# A minibinder against the N-terminal domain of RsbRD

The target was the N-terminal domain of RsbRD, a bacterial RsbT co-antagonist protein.

Target sequence: MSLITLLENEGEQIVAEAGDALGRSDLAHYKEAGQAVGQERLAELFRLTVAAVRDRNLAPIMDYMAQVADDRFHAGYAIREVQIAINVLEEAIWNHIVRNTPPDELAEALGLVGTVLGAAKDALARAYVSLAGKSKAPSLDLSALFEGRTSG

Starting binder, 65 residues: SLKEKILLIIQSFKSFAKKEGASDELIELIEEYLKMAEASDSGLAEILDRFMDAMKPWFYDYLNR

The site was a largely hydrophobic, helical surface. It ran from the target's Trp94, past the loop residue Pro103 and along the helix bearing Leu106 to Val116, to a patch around Arg56 and Leu58. The binder met it with helices 1 and 3.

All structures and binding effects here came from computational prediction, not laboratory measurement. Each variant was built on the best design so far, called the template. Mutated residues always belong to the binder, and the partners they touch to the target.

## Helix 1 and the flank of helix 3

The first variant changed isoleucine 9 to methionine and phenylalanine 16 to leucine. Ile9 had rested on Trp94 and Leu110, and Phe16 on Ala107 and Glu108. Against the starting design, the pair greatly lowered predicted affinity. The binder could not be placed reliably, and the two effects could not be separated.

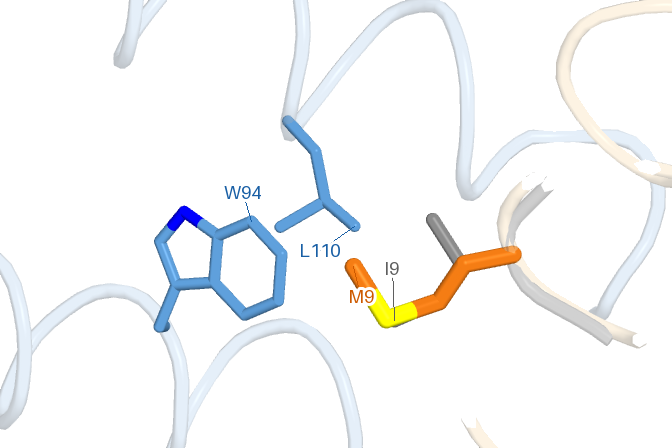
Isoleucine 9 to methionine, overlaid on the earlier pose near Trp94 and Leu110, with the old side chain gray, the new one orange and target residues blue. Each close-up shows one of several predicted models, with close polar atoms joined by dashes; some don't hold up in repeat predictions, and the text doesn't count them.

Phenylalanine 13 to valine replaced a ring lying against Ala107, Leu110 and Gly111. What followed for predicted binding was severe impairment, again without a trustworthy pose. Small residues such as alanine and glycine leave a shallow surface that a ring can cover, which valine probably did poorly.

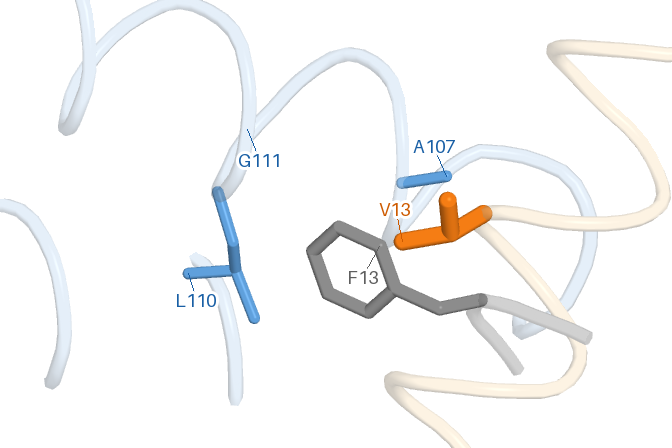
Phenylalanine 13 to valine, with the target's Ala107, Leu110 and Gly111.

Alanine 54 to serine altered a helix 3 position with no lasting target contact. The mutation stabilized the modelled complex and entered the template. Serine made no steady contact either, and the binder's Leu63 lost its backbone hydrogen bond to Arg56, so the contacts did not explain the gain.

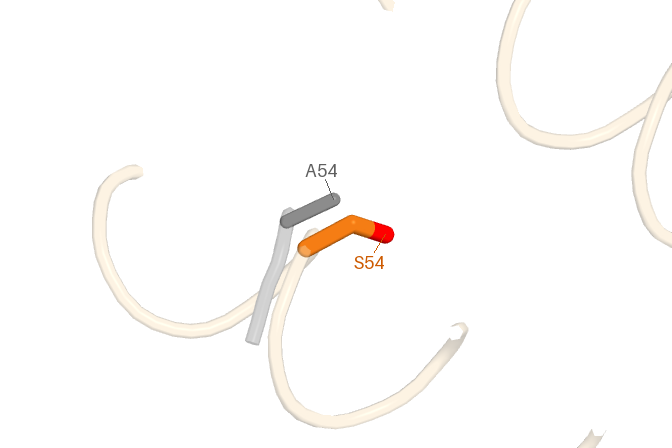
Alanine 54 to serine, with no target residue close enough to draw.

Phenylalanine 16 to leucine was then tested alone, at the contact with Ala107 and Glu108. Predicted binding dropped steeply. Leucine reached both partners and the binder's Ser12 gained packing on Ala107, but its Phe13 lost Leu110. A branched side chain seemed a poor substitute for the flat ring.

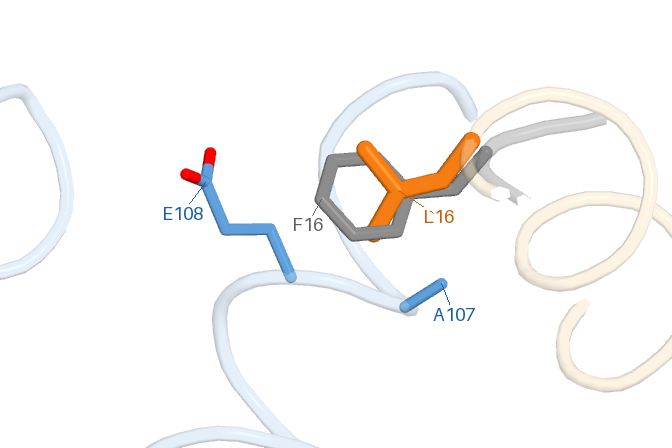
Phenylalanine 16 to leucine, beside the target's Ala107 and Glu108.

## Along helix 3

The next variant combined leucine 2 to methionine with phenylalanine 59 to methionine. Leu2 had no steady partner, while Phe59 lay on Glu108 and Gly111. The design became a tighter binder in the prediction, and both mutations were carried forward. Met2 stayed off the interface, Met59 touched Gly111 and Leu112, and the binder's Phe13 lost Leu110. Flexible methionine may have fitted better at 59, but neither mutation was tested alone.

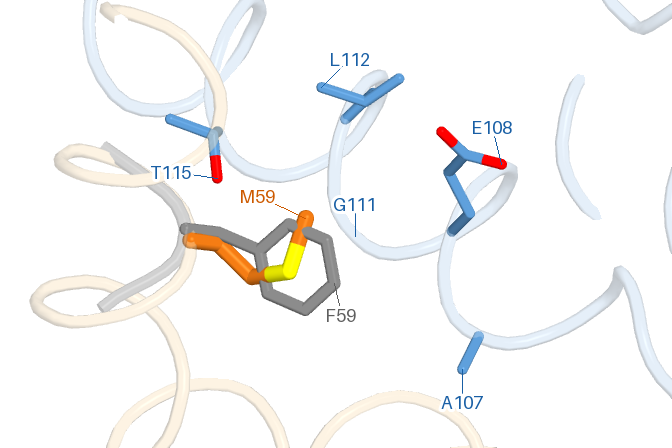
Phenylalanine 59 to methionine, near the target's Glu108, Gly111 and Leu112.

Leucine 63 to phenylalanine enlarged a residue that touched Arg56, Leu58 and Leu112. Relative to the template, it raised predicted affinity and was kept. The ring held those partners, added Ala52, Thr115 and Val116, and regained the backbone hydrogen bond to Arg56. It probably filled a pocket that leucine had only partly occupied, outweighing the contacts lost by the binder's Met52 with Leu110 and Met59 with Leu112.

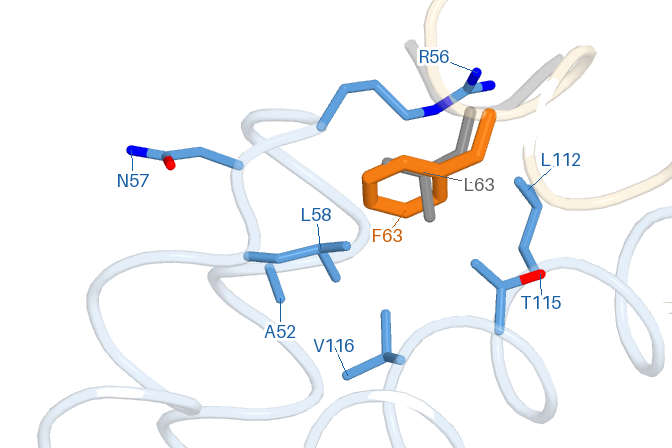
Leucine 63 to phenylalanine, among the target's Ala52, Arg56, Leu58, Leu112, Thr115 and Val116.

Leucine 48 to isoleucine rearranged a side chain resting on Trp94. There was no net effect on computed binding, and the template stood. Isoleucine kept the contact, and the binder's Met52 regained Leu110. The broad indole face apparently accepted either isomer.

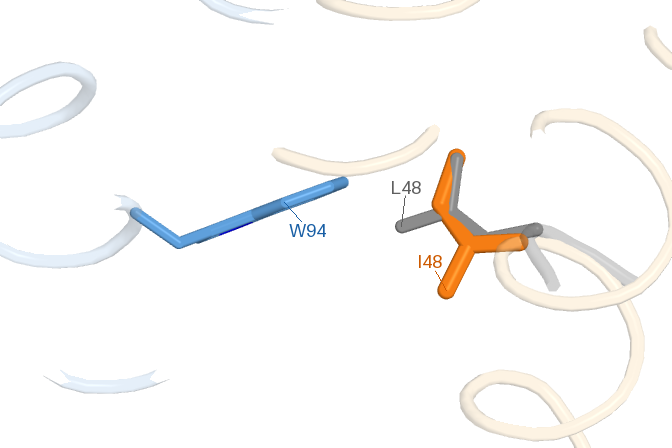
Leucine 48 to isoleucine, against the target's Trp94.

Tyrosine 62 to arginine removed a residue that hydrogen-bonded to Glu108 and packed against both it and Leu112. This strongly destabilized the modelled complex. One might have expected a salt bridge to Glu108, but arginine only grazed the like-charged Arg56, and the binder's Leu8 lost Pro103. Tyrosine's combination of ring and hydroxyl was probably what suited this spot.

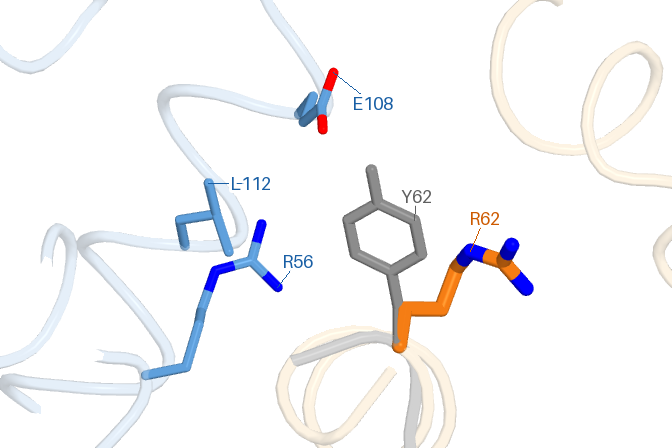
Tyrosine 62 to arginine, with the target's Arg56, Glu108 and Leu112.

Tyrosine 60 to asparagine took a ring away from Leu58. Predicted binding stayed level, and the tyrosine was retained. Asparagine merely brushed Thr115, suggesting that the original contact had contributed little.

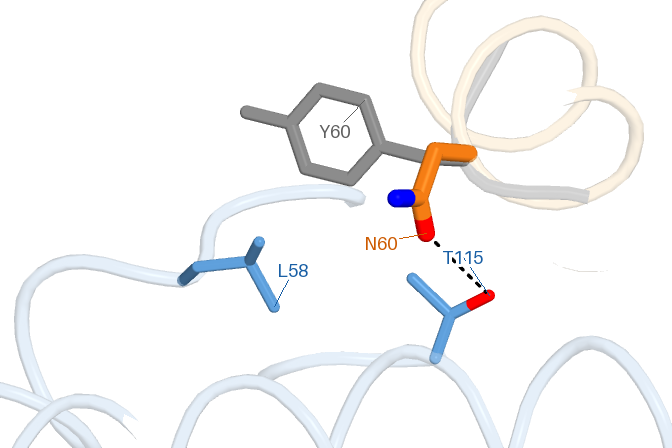
Tyrosine 60 to asparagine, near the target's Leu58 and Thr115.

## Positions 13 and 63

Phenylalanine 13 to glutamine put a polar group where the ring now touched only Ala107. The result was a weaker predicted binder. Glutamine kept that contact, but the binder's Leu8 lost Pro103 and Leu106, and its Phe16 lost Ala107. The ring may have helped seat the whole of helix 1.

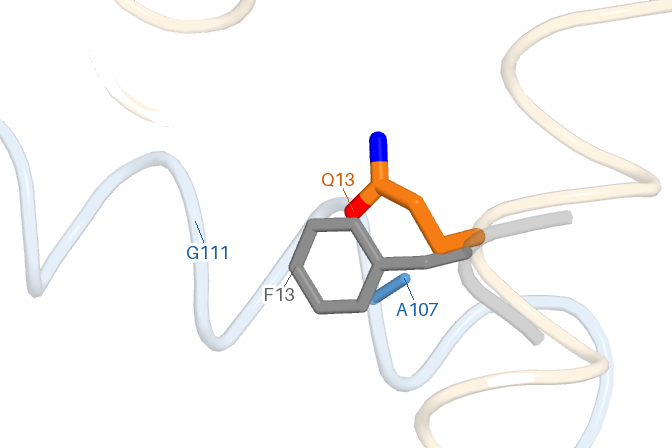
Phenylalanine 13 to glutamine, beside the target's Ala107 and Gly111.

Phenylalanine 13 to tyrosine was paired with phenylalanine 63 to leucine, altering the Ala107 contact and the pocket between Ala52 and Val116. Together they lowered predicted affinity far below the template's. Tyr13 kept Ala107 and hydrogen-bonded to the Gly111 backbone, while Leu63 no longer reached Ala52 or Val116. Reversing the earlier gain at 63 probably cost something, but the tyrosine's share was unresolved.

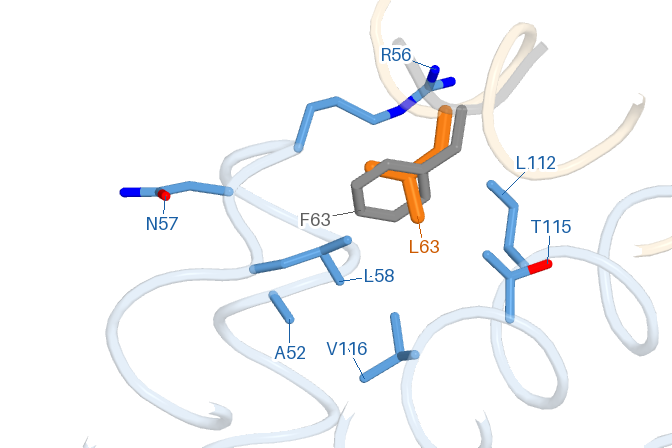
Phenylalanine 63 to leucine, with the target's Ala52, Arg56, Leu58, Leu112 and Val116.

Phenylalanine 63 to aspartate placed a charge where the ring had met Arg56, Leu58, Leu112 and their neighbours. Predicted binding was badly impaired, and no dependable pose emerged. Even with Arg56 nearby, a small carboxylate was presumably ill suited to so hydrophobic a pocket.

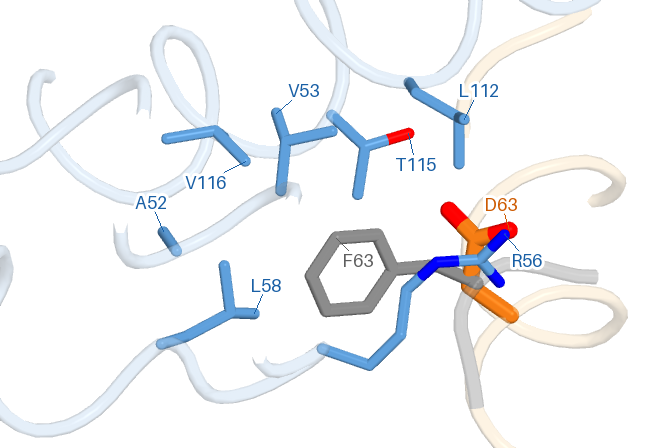
Phenylalanine 63 to aspartate, overlaid on the earlier pose among the target's Ala52, Arg56, Leu58, Leu112 and Val116.

## The helix 1 face and the Arg56 patch

Isoleucine 9 to leucine shifted the branch point of a side chain touching Leu106 and Leu110. It destabilized the computed complex. Leucine kept both partners and added Trp94, while the binder's Ser12 lost its packing on Ala107. Shape seemed to matter more than an extra contact.

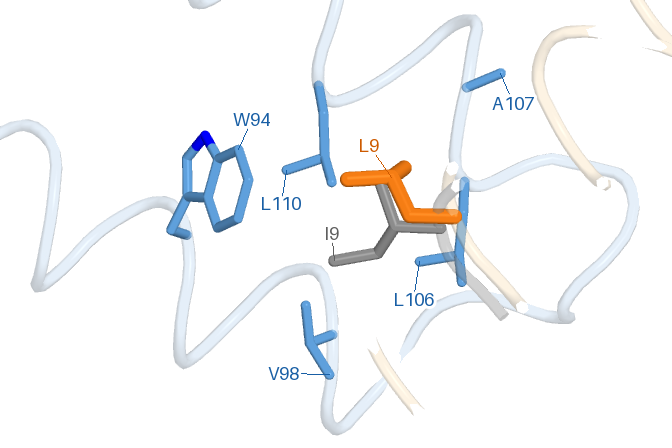
Isoleucine 9 to leucine, near the target's Trp94, Leu106 and Leu110.

Serine 12 to alanine deleted a hydroxyl at a position that hydrogen-bonded to the backbone of Pro103 and Ala107. Predicted binding held steady, leaving the template in place. Alanine settled against Leu106, and the binder's Phe13 regained Leu110 as its Leu8 lost Pro103. The hydrogen bonds appeared dispensable, perhaps because new packing compensated.

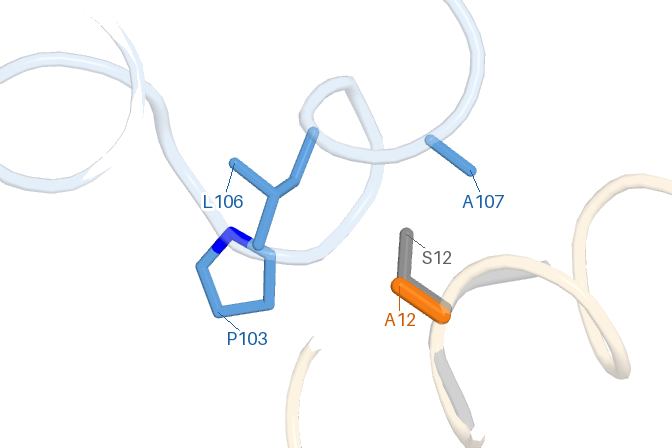
Serine 12 to alanine, with the target's Pro103, Leu106 and Ala107.

Phenylalanine 16 to tyrosine added a hydroxyl to the ring on Ala107 and Glu108. The design became a much weaker binder in the model. Tyrosine left Ala107 and scarcely reached Glu108, and the binder's Ser12 also stopped packing on Ala107. Taken with the leucine result, this suggested a close fit to phenylalanine itself.

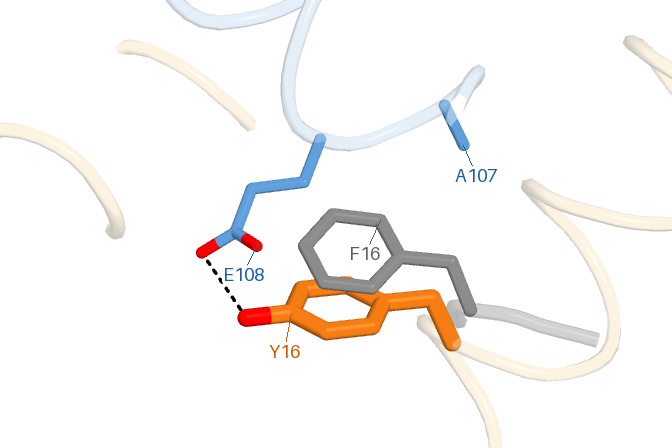
Phenylalanine 16 to tyrosine, beside the target's Ala107 and Glu108.

Phenylalanine 13 to alanine and leucine 48 to alanine trimmed the side chains facing Ala107 and Trp94, respectively. The pair lowered predicted affinity. Ala13 hardly touched Ala107, Ala48 had no steady partner, and the binder's Leu8, Phe16 and Phe63 each lost a contact. New hydrogen bonds from its Ser12 to the Asp104 and Leu106 backbone apparently did not offset the lost packing, though neither mutation could be singled out.

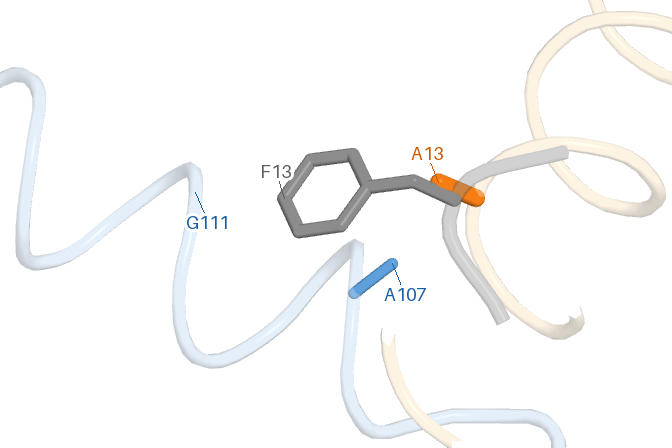
Phenylalanine 13 to alanine, near the target's Ala107 and Gly111.

Serine 12 to glutamate brought a longer, charged residue to the backbone contacts with Pro103 and Ala107. No net effect on binding was predicted, and serine stayed. Glutamate lay against Pro103 without those hydrogen bonds, again suggesting a tolerant position.

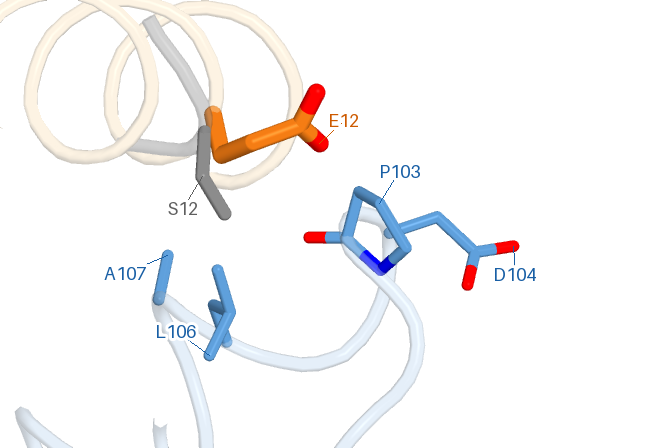
Serine 12 to glutamate, with the target's Pro103, Asp104, Leu106 and Ala107.

Phenylalanine 63 to tyrosine extended the ring in the pocket bounded by Ala52, Arg56 and Val116. It left the modelled complex about as stable as before and was not adopted. Tyrosine kept all the packing and added hydrogen bonds to the Ala52 and Asn57 backbone, which perhaps only repaid the cost of burying its hydroxyl.

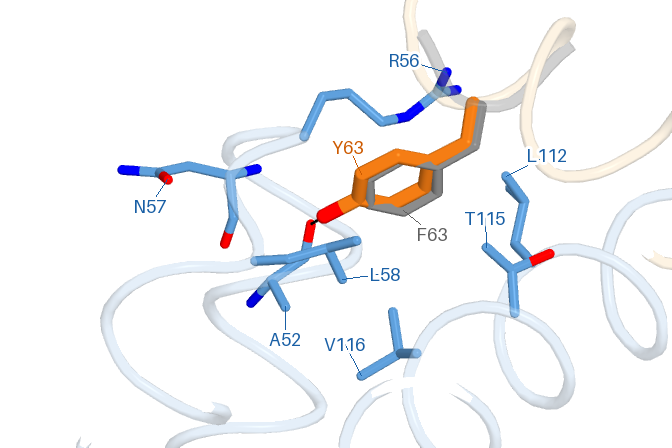
Phenylalanine 63 to tyrosine, among the target's Ala52, Arg56, Asn57, Leu58 and Val116.

## The interface as a whole

The best design carried leucine 2 to methionine, alanine 54 to serine, phenylalanine 59 to methionine and leucine 63 to phenylalanine. It was predicted to bind far better than the starting design, with a confidently modelled interface.

Final sequence: SMKEKILLIIQSFKSFAKKEGASDELIELIEEYLKMAEASDSGLAEILDRFMDSMKPWMYDYFNR

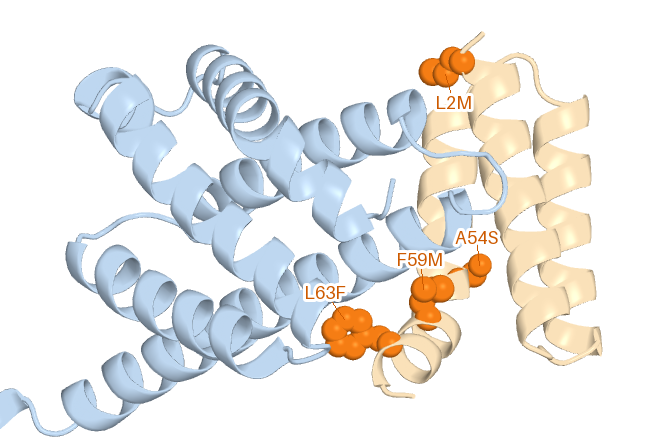
The final complex, with the target pale blue, the binder pale orange and the mutated side chains as orange spheres.

The predictions favored hydrophobic side chains of particular shapes. On the binder's helix 1, these were isoleucine at 9 against Leu106 and Leu110, and phenylalanine at 13 and 16 over Ala107. On helix 3, they were tyrosine at 62 for Glu108 and Leu112, and phenylalanine or tyrosine at 63 for the pocket beside Leu58. Position 48 took leucine or isoleucine against Trp94, while 12 and 60 tolerated the substitutions tried. Serine at 54 was favored for unclear reasons, and the methionines at 2 and 59 only as a pair.

The models argued against small or polar replacements at 13, even conservative swaps at 9 and 16, and arginine at 62 or aspartate at 63, however inviting the opposite charge nearby. Added hydrogen bonds brought no evident predicted gain, and the best-explained improvement came from filling a hydrophobic pocket.